Side-chain substitutions in a minibinder against the protease Prp

The target was the bacterial ribosomal processing cysteine protease Prp.

Target sequence: MVKVTIYKDPDGRYEGFDCTGHARYADVGQDIVCAGVSALVINTINSVENLTENAAEAESDEETGEIRFRFKGQADANGKLLMDSLVLGLEGIQVNYGNNYLVLKIKEV

Starting binder sequence: SFRPEALEGASDEEKVPLIAQAIREGKTELLSDDDVDRALNASIALFDEAVANGDEELAEIALGLIDDMHAVSKEIRERKRAAQ

Predicted structure:
């Protein structure tokens, strides 16, 4: 099961996301979803860092494969657009594969 | 019957049956998103363990819990936005 938690403040501004989960071996659907989520998540982190002026940090746990991403300040319009794009892509995966493979949660902090 | 005070000090795993009880009793308005999210994480861990062990019956039960917790999480968020 892959879980992506999108963090927002009370004003609806993005603060970051966590991506956690385990691939199920011998399950093609889980492999496809894991690859799609990983591509979207990694591309979003790289795009924020290389294409915008936002200060951010990303951490990964080598043992668990967990990814944690946080803006250091308030995300600007470009950061917001990239996070909206990530959510749009994850919602597309969710519609096609359901909760068997991906749980997408929005959390206000 | 469900009492929200029972969630205080409960582990993430202990929150699962308590929140499931609140859902059965139609008392989801008494739940915080943080407690539901902790129970969701515990339900996901249960699902992953059941699949790894080949326990199909437990995996099906855990998936039902995941669906319920996710739906309640969305319900809580929708109510909060409607109140703004």
């Amino acid at each position: 099961m892959v879980k992506v938690t999108i963090y927002k403040d009370p004003d609806g501004r993005y603060e970051g996301f966590d991506c956690t989960g385990h691939a199920r071996y011998a399950d093609v659907g889980q492999d496809i979803v894991c690859a799609g989520v990983s591509a979207l998540v990694i591309n979003t982190i790289n795009s924020v860092e290389n294409l915008t002026e936002n200060a951010a940090e990303a951490e990964s746990d080598e043992e668990t494969g967990e990814i944690r991403f946080r803006f250091k300040g308030q995300a600007d319009a470009n950061g917001k657009l990239l996070m909206d794009s990530l959510v749009l892509g994850l919602e597309g995966i969710q519609v096609n594969y359901g909760n068997n493979y991906l749980v997408l949660k929005i959390k206000e902090v | 019957s469900f009492r929200p005070e029972a969630l205080e000090g409960a582990s993430d795993e202990e929150k699962v049956p308590l929140i499931a009880q609140a859902i059965r009793e139609g008392k989801t308005e008494l739940l915080s998103d943080d407690d539901v999210d902790r129970a969701l994480n515990a339900s996901i861990a249960l699902f992953d363990e059941a699949v790894a062990n080949g326990d199909e019956e437990l995996a099906e039960i855990a998936l039902g819990l995941i669906d319920d917790m996710h739906a309640v999480s969305k319900e809580i968020r929708e109510r909060k936005r409607a109140a703004q």

Every structure and every statement about binding here came from computation rather than from experiment.

The first design introduced p.Leu40Tyr in helix 2 of the binder and scored far below the starting sequence, which served as the initial template. Leu40 had only grazed the target's Lys3, Val103 and Lys105, and with tyrosine the model could not place the binder confidently. The space there may have suited a leucine while being too tight for a rigid aromatic ring. Leu40 was kept.

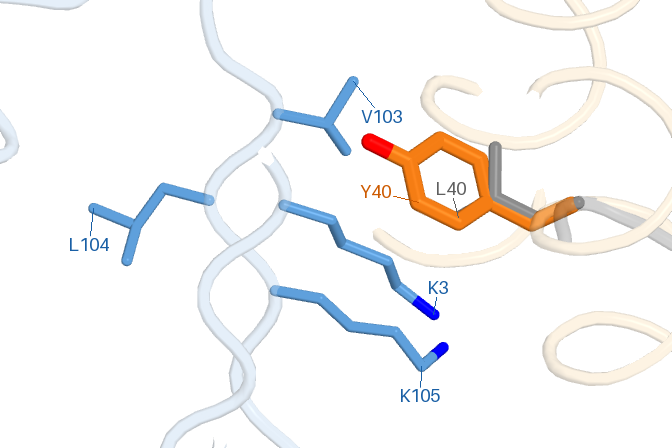
Close-up of p.Leu40Tyr laid onto the template's pose, with the old side chain in gray, the new one in orange, and target residues Lys3, Val103, Leu104 and Lys105 in blue. Throughout, dashed lines are the polar contacts of just the one model drawn; a bond that most other predictions lack is treated as absent in the text.

With p.Phe47Trp, further along helix 2, predicted affinity was essentially unchanged. Phe47 had rested against the target's Met1 and Arg24, whereas tryptophan lay against Met1 alone. Elsewhere, binder Asp34 lost its salt bridge to target Lys107, and binder Lys80 no longer packed against target Glu108. Either aromatic ring seemed able to cover the methionine, though the contacts did not explain why the losses cost so little. The template stayed as it was.

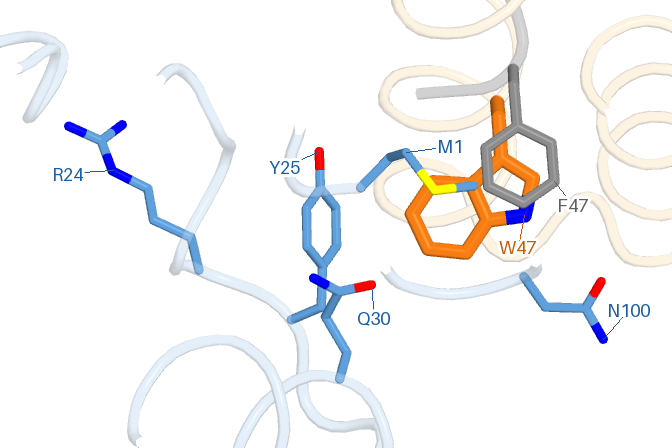
The p.Phe47Trp substitution beside target residues Met1, Arg24, Tyr25, Gln30 and Asn100.

The substitution p.Asp33Glu, near the start of helix 2, made the modelled interaction much weaker and was set aside. Asp33 had formed a salt bridge with Lys105 on a target strand, but the glutamate variant had no reliable binding pose. Because glutamate keeps the negative charge and adds a methylene group, the result suggested that the exact placement of the carboxylate mattered.

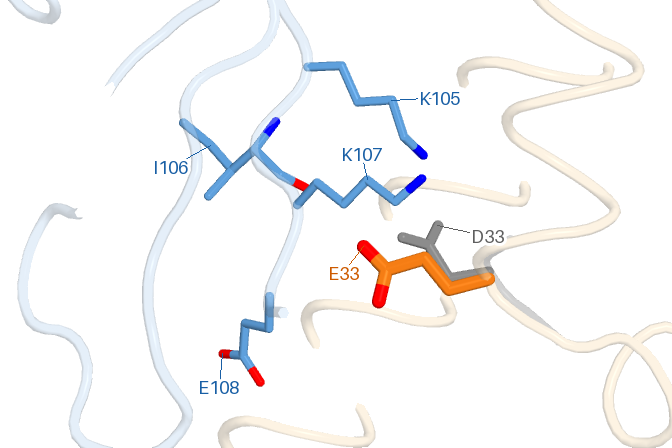
The p.Asp33Glu variant laid onto the template's pose, with target residues Lys105, Ile106, Lys107 and Glu108.

In helix 3, p.Leu63Tyr left the binder far less likely to bind, by the model. Leu63 had sat against Asn100 in a target loop, and once it was replaced no convincing complex emerged. Tyrosine is longer and flatter than leucine and ends in a polar hydroxyl, so it may have been unable to settle against that loop in the same way. The leucine stayed.

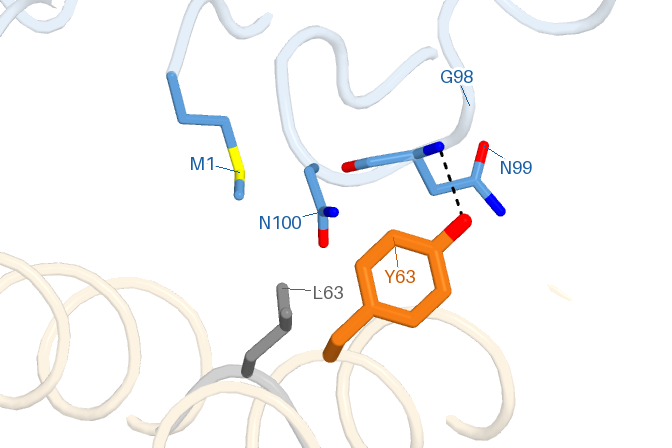
The p.Leu63Tyr substitution with target residues Met1, Gly98, Asn99 and Asn100.

Predicted affinity increased with p.Val51Arg, toward the end of helix 2. Valine had packed against the target's Arg24, while arginine lay against target Tyr25 and formed a salt bridge with target Asp27. Binder Phe47 lost its own contact with Arg24. The gain plausibly came from a long side chain whose charged tip could reach polar partners unavailable to valine. This design became the template.

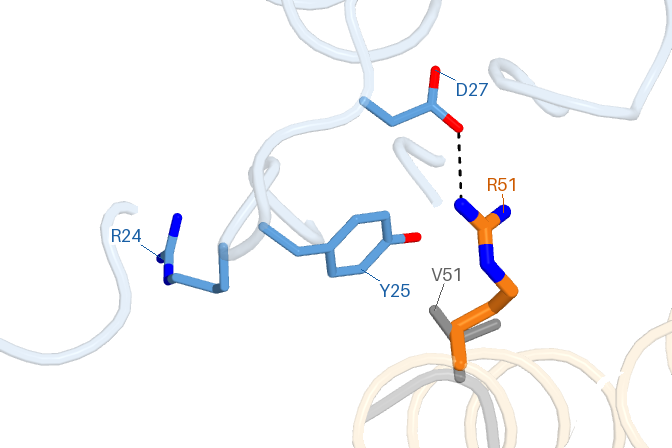
The p.Val51Arg substitution among target residues Arg24, Tyr25 and Asp27.

On that template, p.Asp37Asn in helix 2 caused a large decrease in predicted affinity. Asp37 had formed salt bridges with the target's Lys3, Lys105 and Lys107, and had also packed against Lys105. The asparagine variant could not be positioned with confidence. Since asparagine is nearly the same size as aspartate but neutral, the likeliest cause was the loss of negative charge within this lysine cluster. Asp37 was retained.

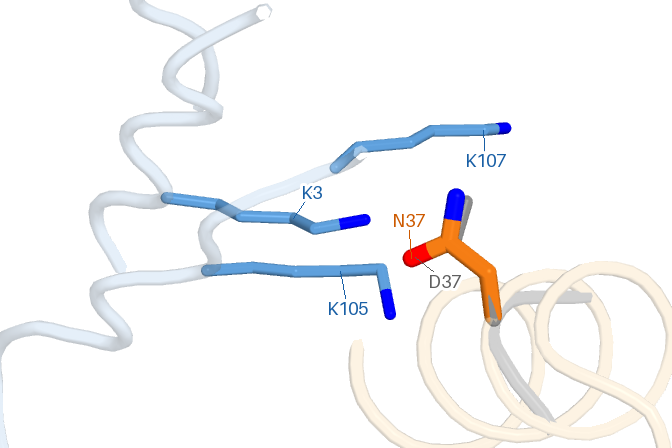
The p.Asp37Asn variant superimposed on the template's pose, with target residues Lys3, Lys105 and Lys107.

The same exchange one helical turn earlier, p.Asp33Asn, scored far below the template and was dropped. A neutral amide could not reproduce the salt bridge from Asp33 to target Lys105, and the model found no dependable arrangement for the complex. Glutamate had preserved the charge at this position and asparagine roughly preserved the size, so together they implied that both properties were needed.

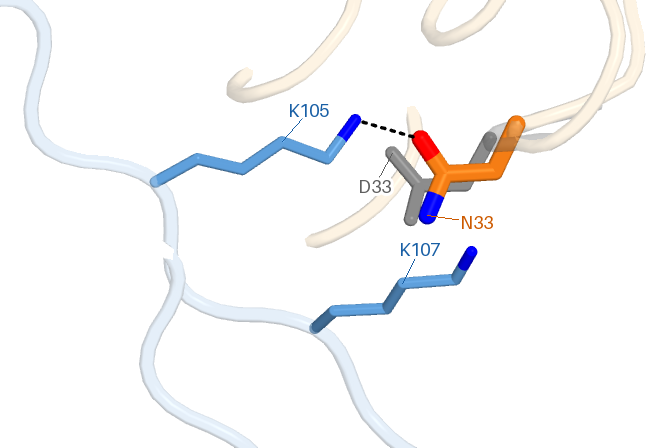
The p.Asp33Asn substitution next to target residues Lys105 and Lys107.

When helix 2 carried p.Asp37Glu, the modelled interaction became much weaker. The template's aspartate had paired with target Lys3, Lys105 and Lys107, but the glutamate variant gave no trustworthy pose in which to examine those pairings. Charge alone was apparently insufficient here too, perhaps because the longer side chain carried its carboxylate past the point where the lysines converged. The substitution was not adopted.

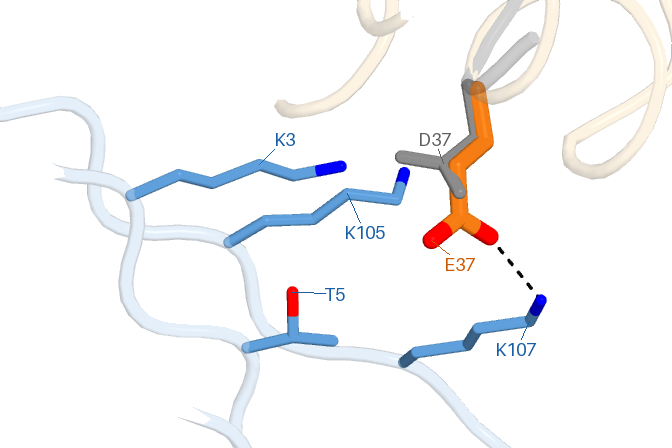
The p.Asp37Glu substitution with target residues Lys3, Thr5, Lys105 and Lys107.

At the binder's C-terminal loop, p.Gln84Tyr decreased predicted affinity. Gln84 had only brushed the target's Pro10 and Glu108, and tyrosine made no consistent contact with the target. An aromatic ring can stack on proline, but no such packing held here, possibly because a chain end offers little support for a bulky group. Glutamine remained in the template.

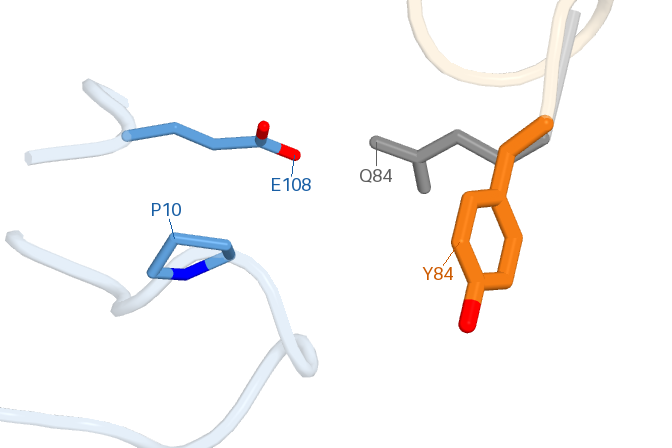
The p.Gln84Tyr substitution near target residues Pro10 and Glu108.

The design with p.Arg51Pro, in helix 2, scored below the template. Arginine's packing against target Tyr25 and its salt bridge to target Asp27 disappeared. Proline instead leaned on target Arg24, as valine had, and binder Phe47 regained its contact with that residue. This return to the earlier pattern supported the idea that reach and a polar tip were useful at position 51. Proline may also have strained the helix, as it lacks a backbone amide hydrogen. Arg51 was carried forward.

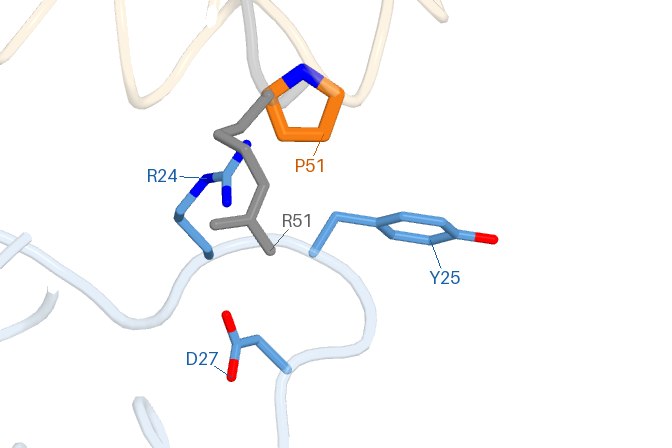
The p.Arg51Pro substitution with target residues Arg24, Tyr25 and Asp27.

Shortening a helix 3 side chain through p.Ile66Val made the modelled interaction stronger. Isoleucine had made only glancing contact with the target's Met1, Asn99 and Val103, whereas valine packed against Met1. Binder Arg51 also gained a hydrogen bond to target Gln30. Removing a single carbon while keeping a branched, hydrophobic side chain may have let the surfaces settle together more closely. The design, now carrying Arg51 and Val66, became the template.

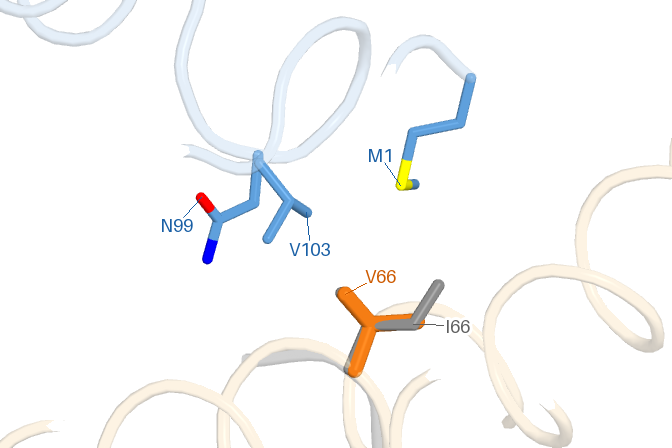
The p.Ile66Val substitution beside target residues Met1, Asn99 and Val103.

Near the start of helix 2, p.Asp34Glu scored about level with the template and was not taken forward. Although Asp34 had paired with target Lys107 in the starting complex, it had no persistent partner in this template, and glutamate found none either. That probably explained why an extra methylene was tolerated here when it had been so costly at binder positions 33 and 37.

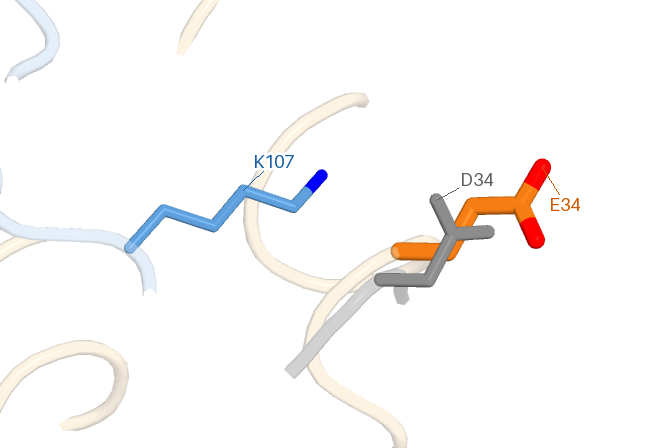
The p.Asp34Glu substitution shown with target residue Lys107.

By the model, p.Arg77Tyr in helix 3 made the binder more likely to bind. Arg77 had packed against target Ile106 but had also held its positive charge close to target Lys8. Tyrosine removed that pairing of like charges and lay against both Ile106 and Glu108 of the target. Glu108 also gained packing from binder Lys80 and a hydrogen bond from binder Gln84, while binder His70 lost its hydrogen bond to target Asn99. Relief of repulsion and broader packing could both have contributed, and this substitution did not separate them. Tyr77 joined Arg51 and Val66 in the template.

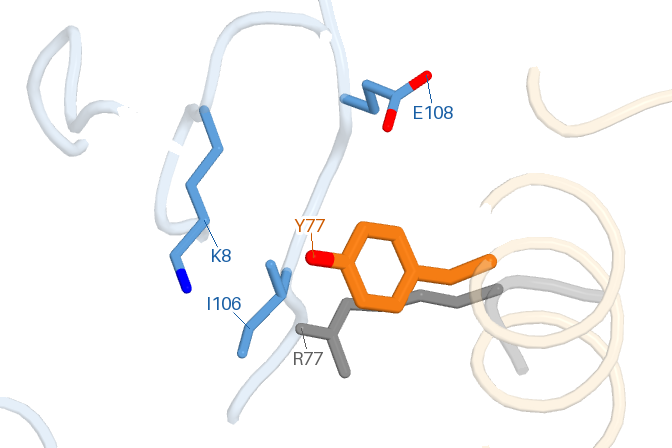
The p.Arg77Tyr substitution among target residues Lys8, Ile106 and Glu108.

Predicted affinity held roughly steady with p.His70Leu, in the middle of helix 3. Histidine had packed against target Val103 and hydrogen-bonded to the backbone of target Leu104. Leucine gave up that bond but lay against the target's Val103 and Lys105, and binder Gln84 gained a hydrogen bond to the backbone of target Pro10. The new contacts seemed to offset the lost one, and the template kept His70.

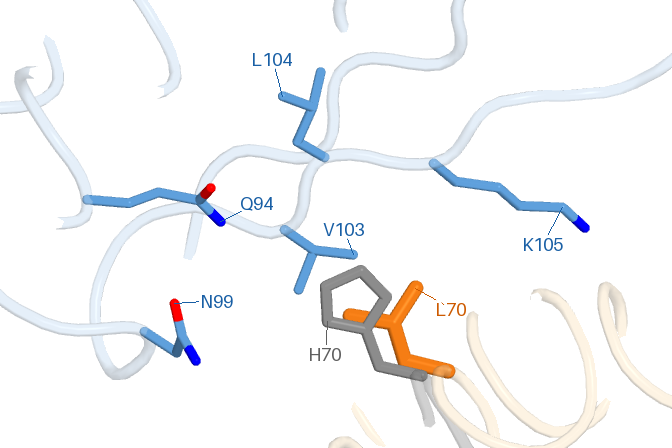
The p.His70Leu substitution with target residues Gln94, Asn99, Val103, Leu104 and Lys105.

Back in helix 2, p.Asp37Trp sharply decreased predicted affinity and was rejected. In this template Asp37 bridged to the target's Lys3 and Lys105, and with tryptophan the binder's placement became uncertain. The indole removed the charge and added considerable bulk. Like the asparagine and glutamate results, this pointed to a site that required a short, acidic side chain.

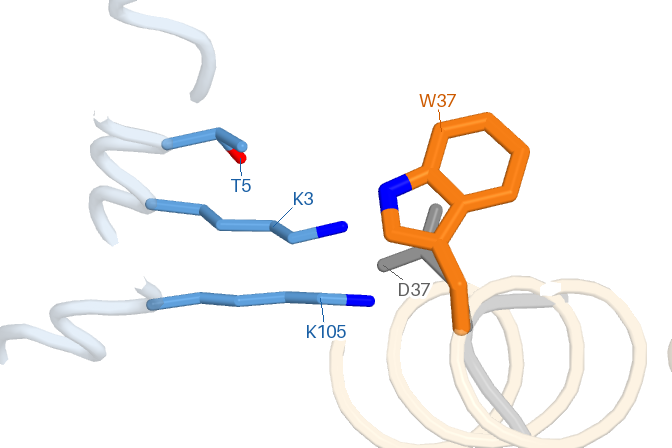
The p.Asp37Trp variant overlaid on the template's pose, with target residues Lys3, Thr5 and Lys105.

One turn along the same helix, p.Asn41Asp left the modelled interaction about as strong as before. The hydrogen bond from Asn41 to target Lys3 became a salt bridge with the same residue. That lysine was already paired with binder Asp37, so a further acid may have added little once desolvation and repulsion between neighboring carboxylates were paid for. Asn41 stayed in place.

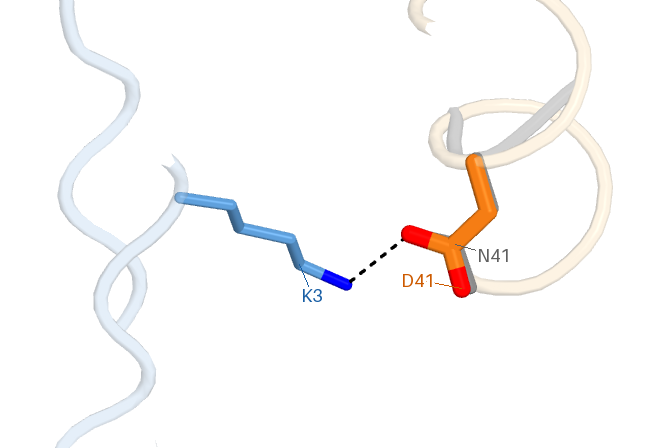
The p.Asn41Asp substitution next to target residue Lys3.

A design with p.Leu40Asp, also in helix 2, scored far below the template and was not kept. Leu40 had been in light contact with target Lys3 and Val103, and the aspartate variant yielded no well-defined complex despite the lysines nearby. Aspartate is costly to shield from water and favors helices less than leucine does. Taken with the tyrosine result, this suggested a need for a moderately sized nonpolar residue, although leucine's sparse contacts did not account for such large losses.

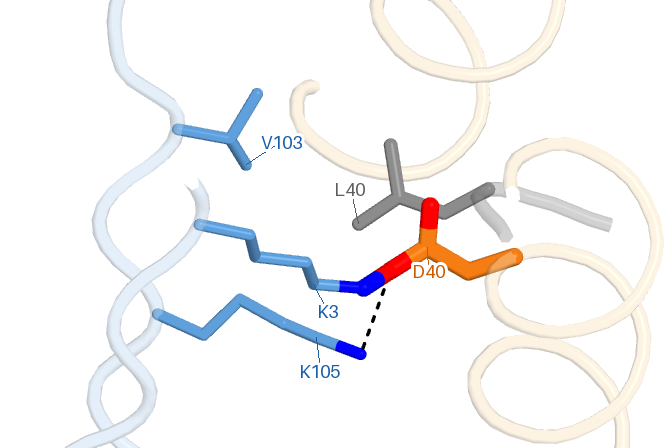
The p.Leu40Asp substitution with target residues Lys3, Val103 and Lys105.

The best design overall combined p.Val51Arg, p.Ile66Val and p.Arg77Tyr. It scored far above the starting sequence, and its interface was predicted with confidence.

Final binder sequence: SFRPEALEGASDEEKVPLIAQAIREGKTELLSDDDVDRALNASIALFDEARANGDEELAEIALGLVDDMHAVSKEIYERKRAAQ

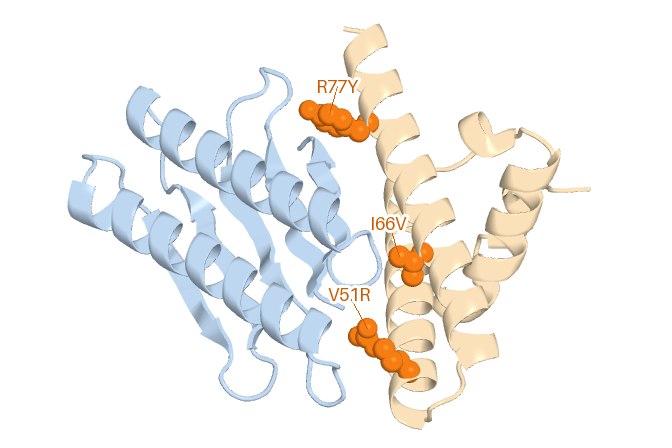
The whole final complex, with the target in pale blue, the binder in pale orange, and the substituted side chains Arg51, Val66 and Tyr77 as orange spheres.

Above all, the predictions favored short acidic side chains facing the target's strand lysines, Lys3, Lys105 and Lys107. Binder Asp33 and Asp37 filled that role, and every replacement tried, even glutamate or asparagine, greatly decreased predicted affinity. Leucine was preferred over tyrosine or aspartate at binder position 40, despite its light contacts, and over tyrosine at position 63.

Around the target's Met1, the model favored a small hydrophobic residue at binder position 66 and accepted either phenylalanine or tryptophan at 47. Binder Ile44 and Asp48 also engaged Met1, and binder Asp67 bonded to target Asn99, but these were never varied. Position 51 did best with a long side chain bearing a polar tip. In the final complex Arg51 hydrogen-bonded to target Gln30 and the backbone of target Asn100, with binder Ala52 against target Tyr25, so its earlier salt bridge did not appear to be a fixed requirement. Near the target's Ile106 and Glu108, a neutral aromatic residue was favored at binder position 77, alongside Lys80 and Gln84.

Binder positions 34, 41 and 70 each tolerated the one alternative tried, without a predicted gain. The changes to avoid, by the model, were neutralizing or lengthening Asp33 and Asp37, placing tyrosine at 40, 63 or 84, putting an acid at 40 or proline at 51, and leaving a positive charge close to the target's Lys8.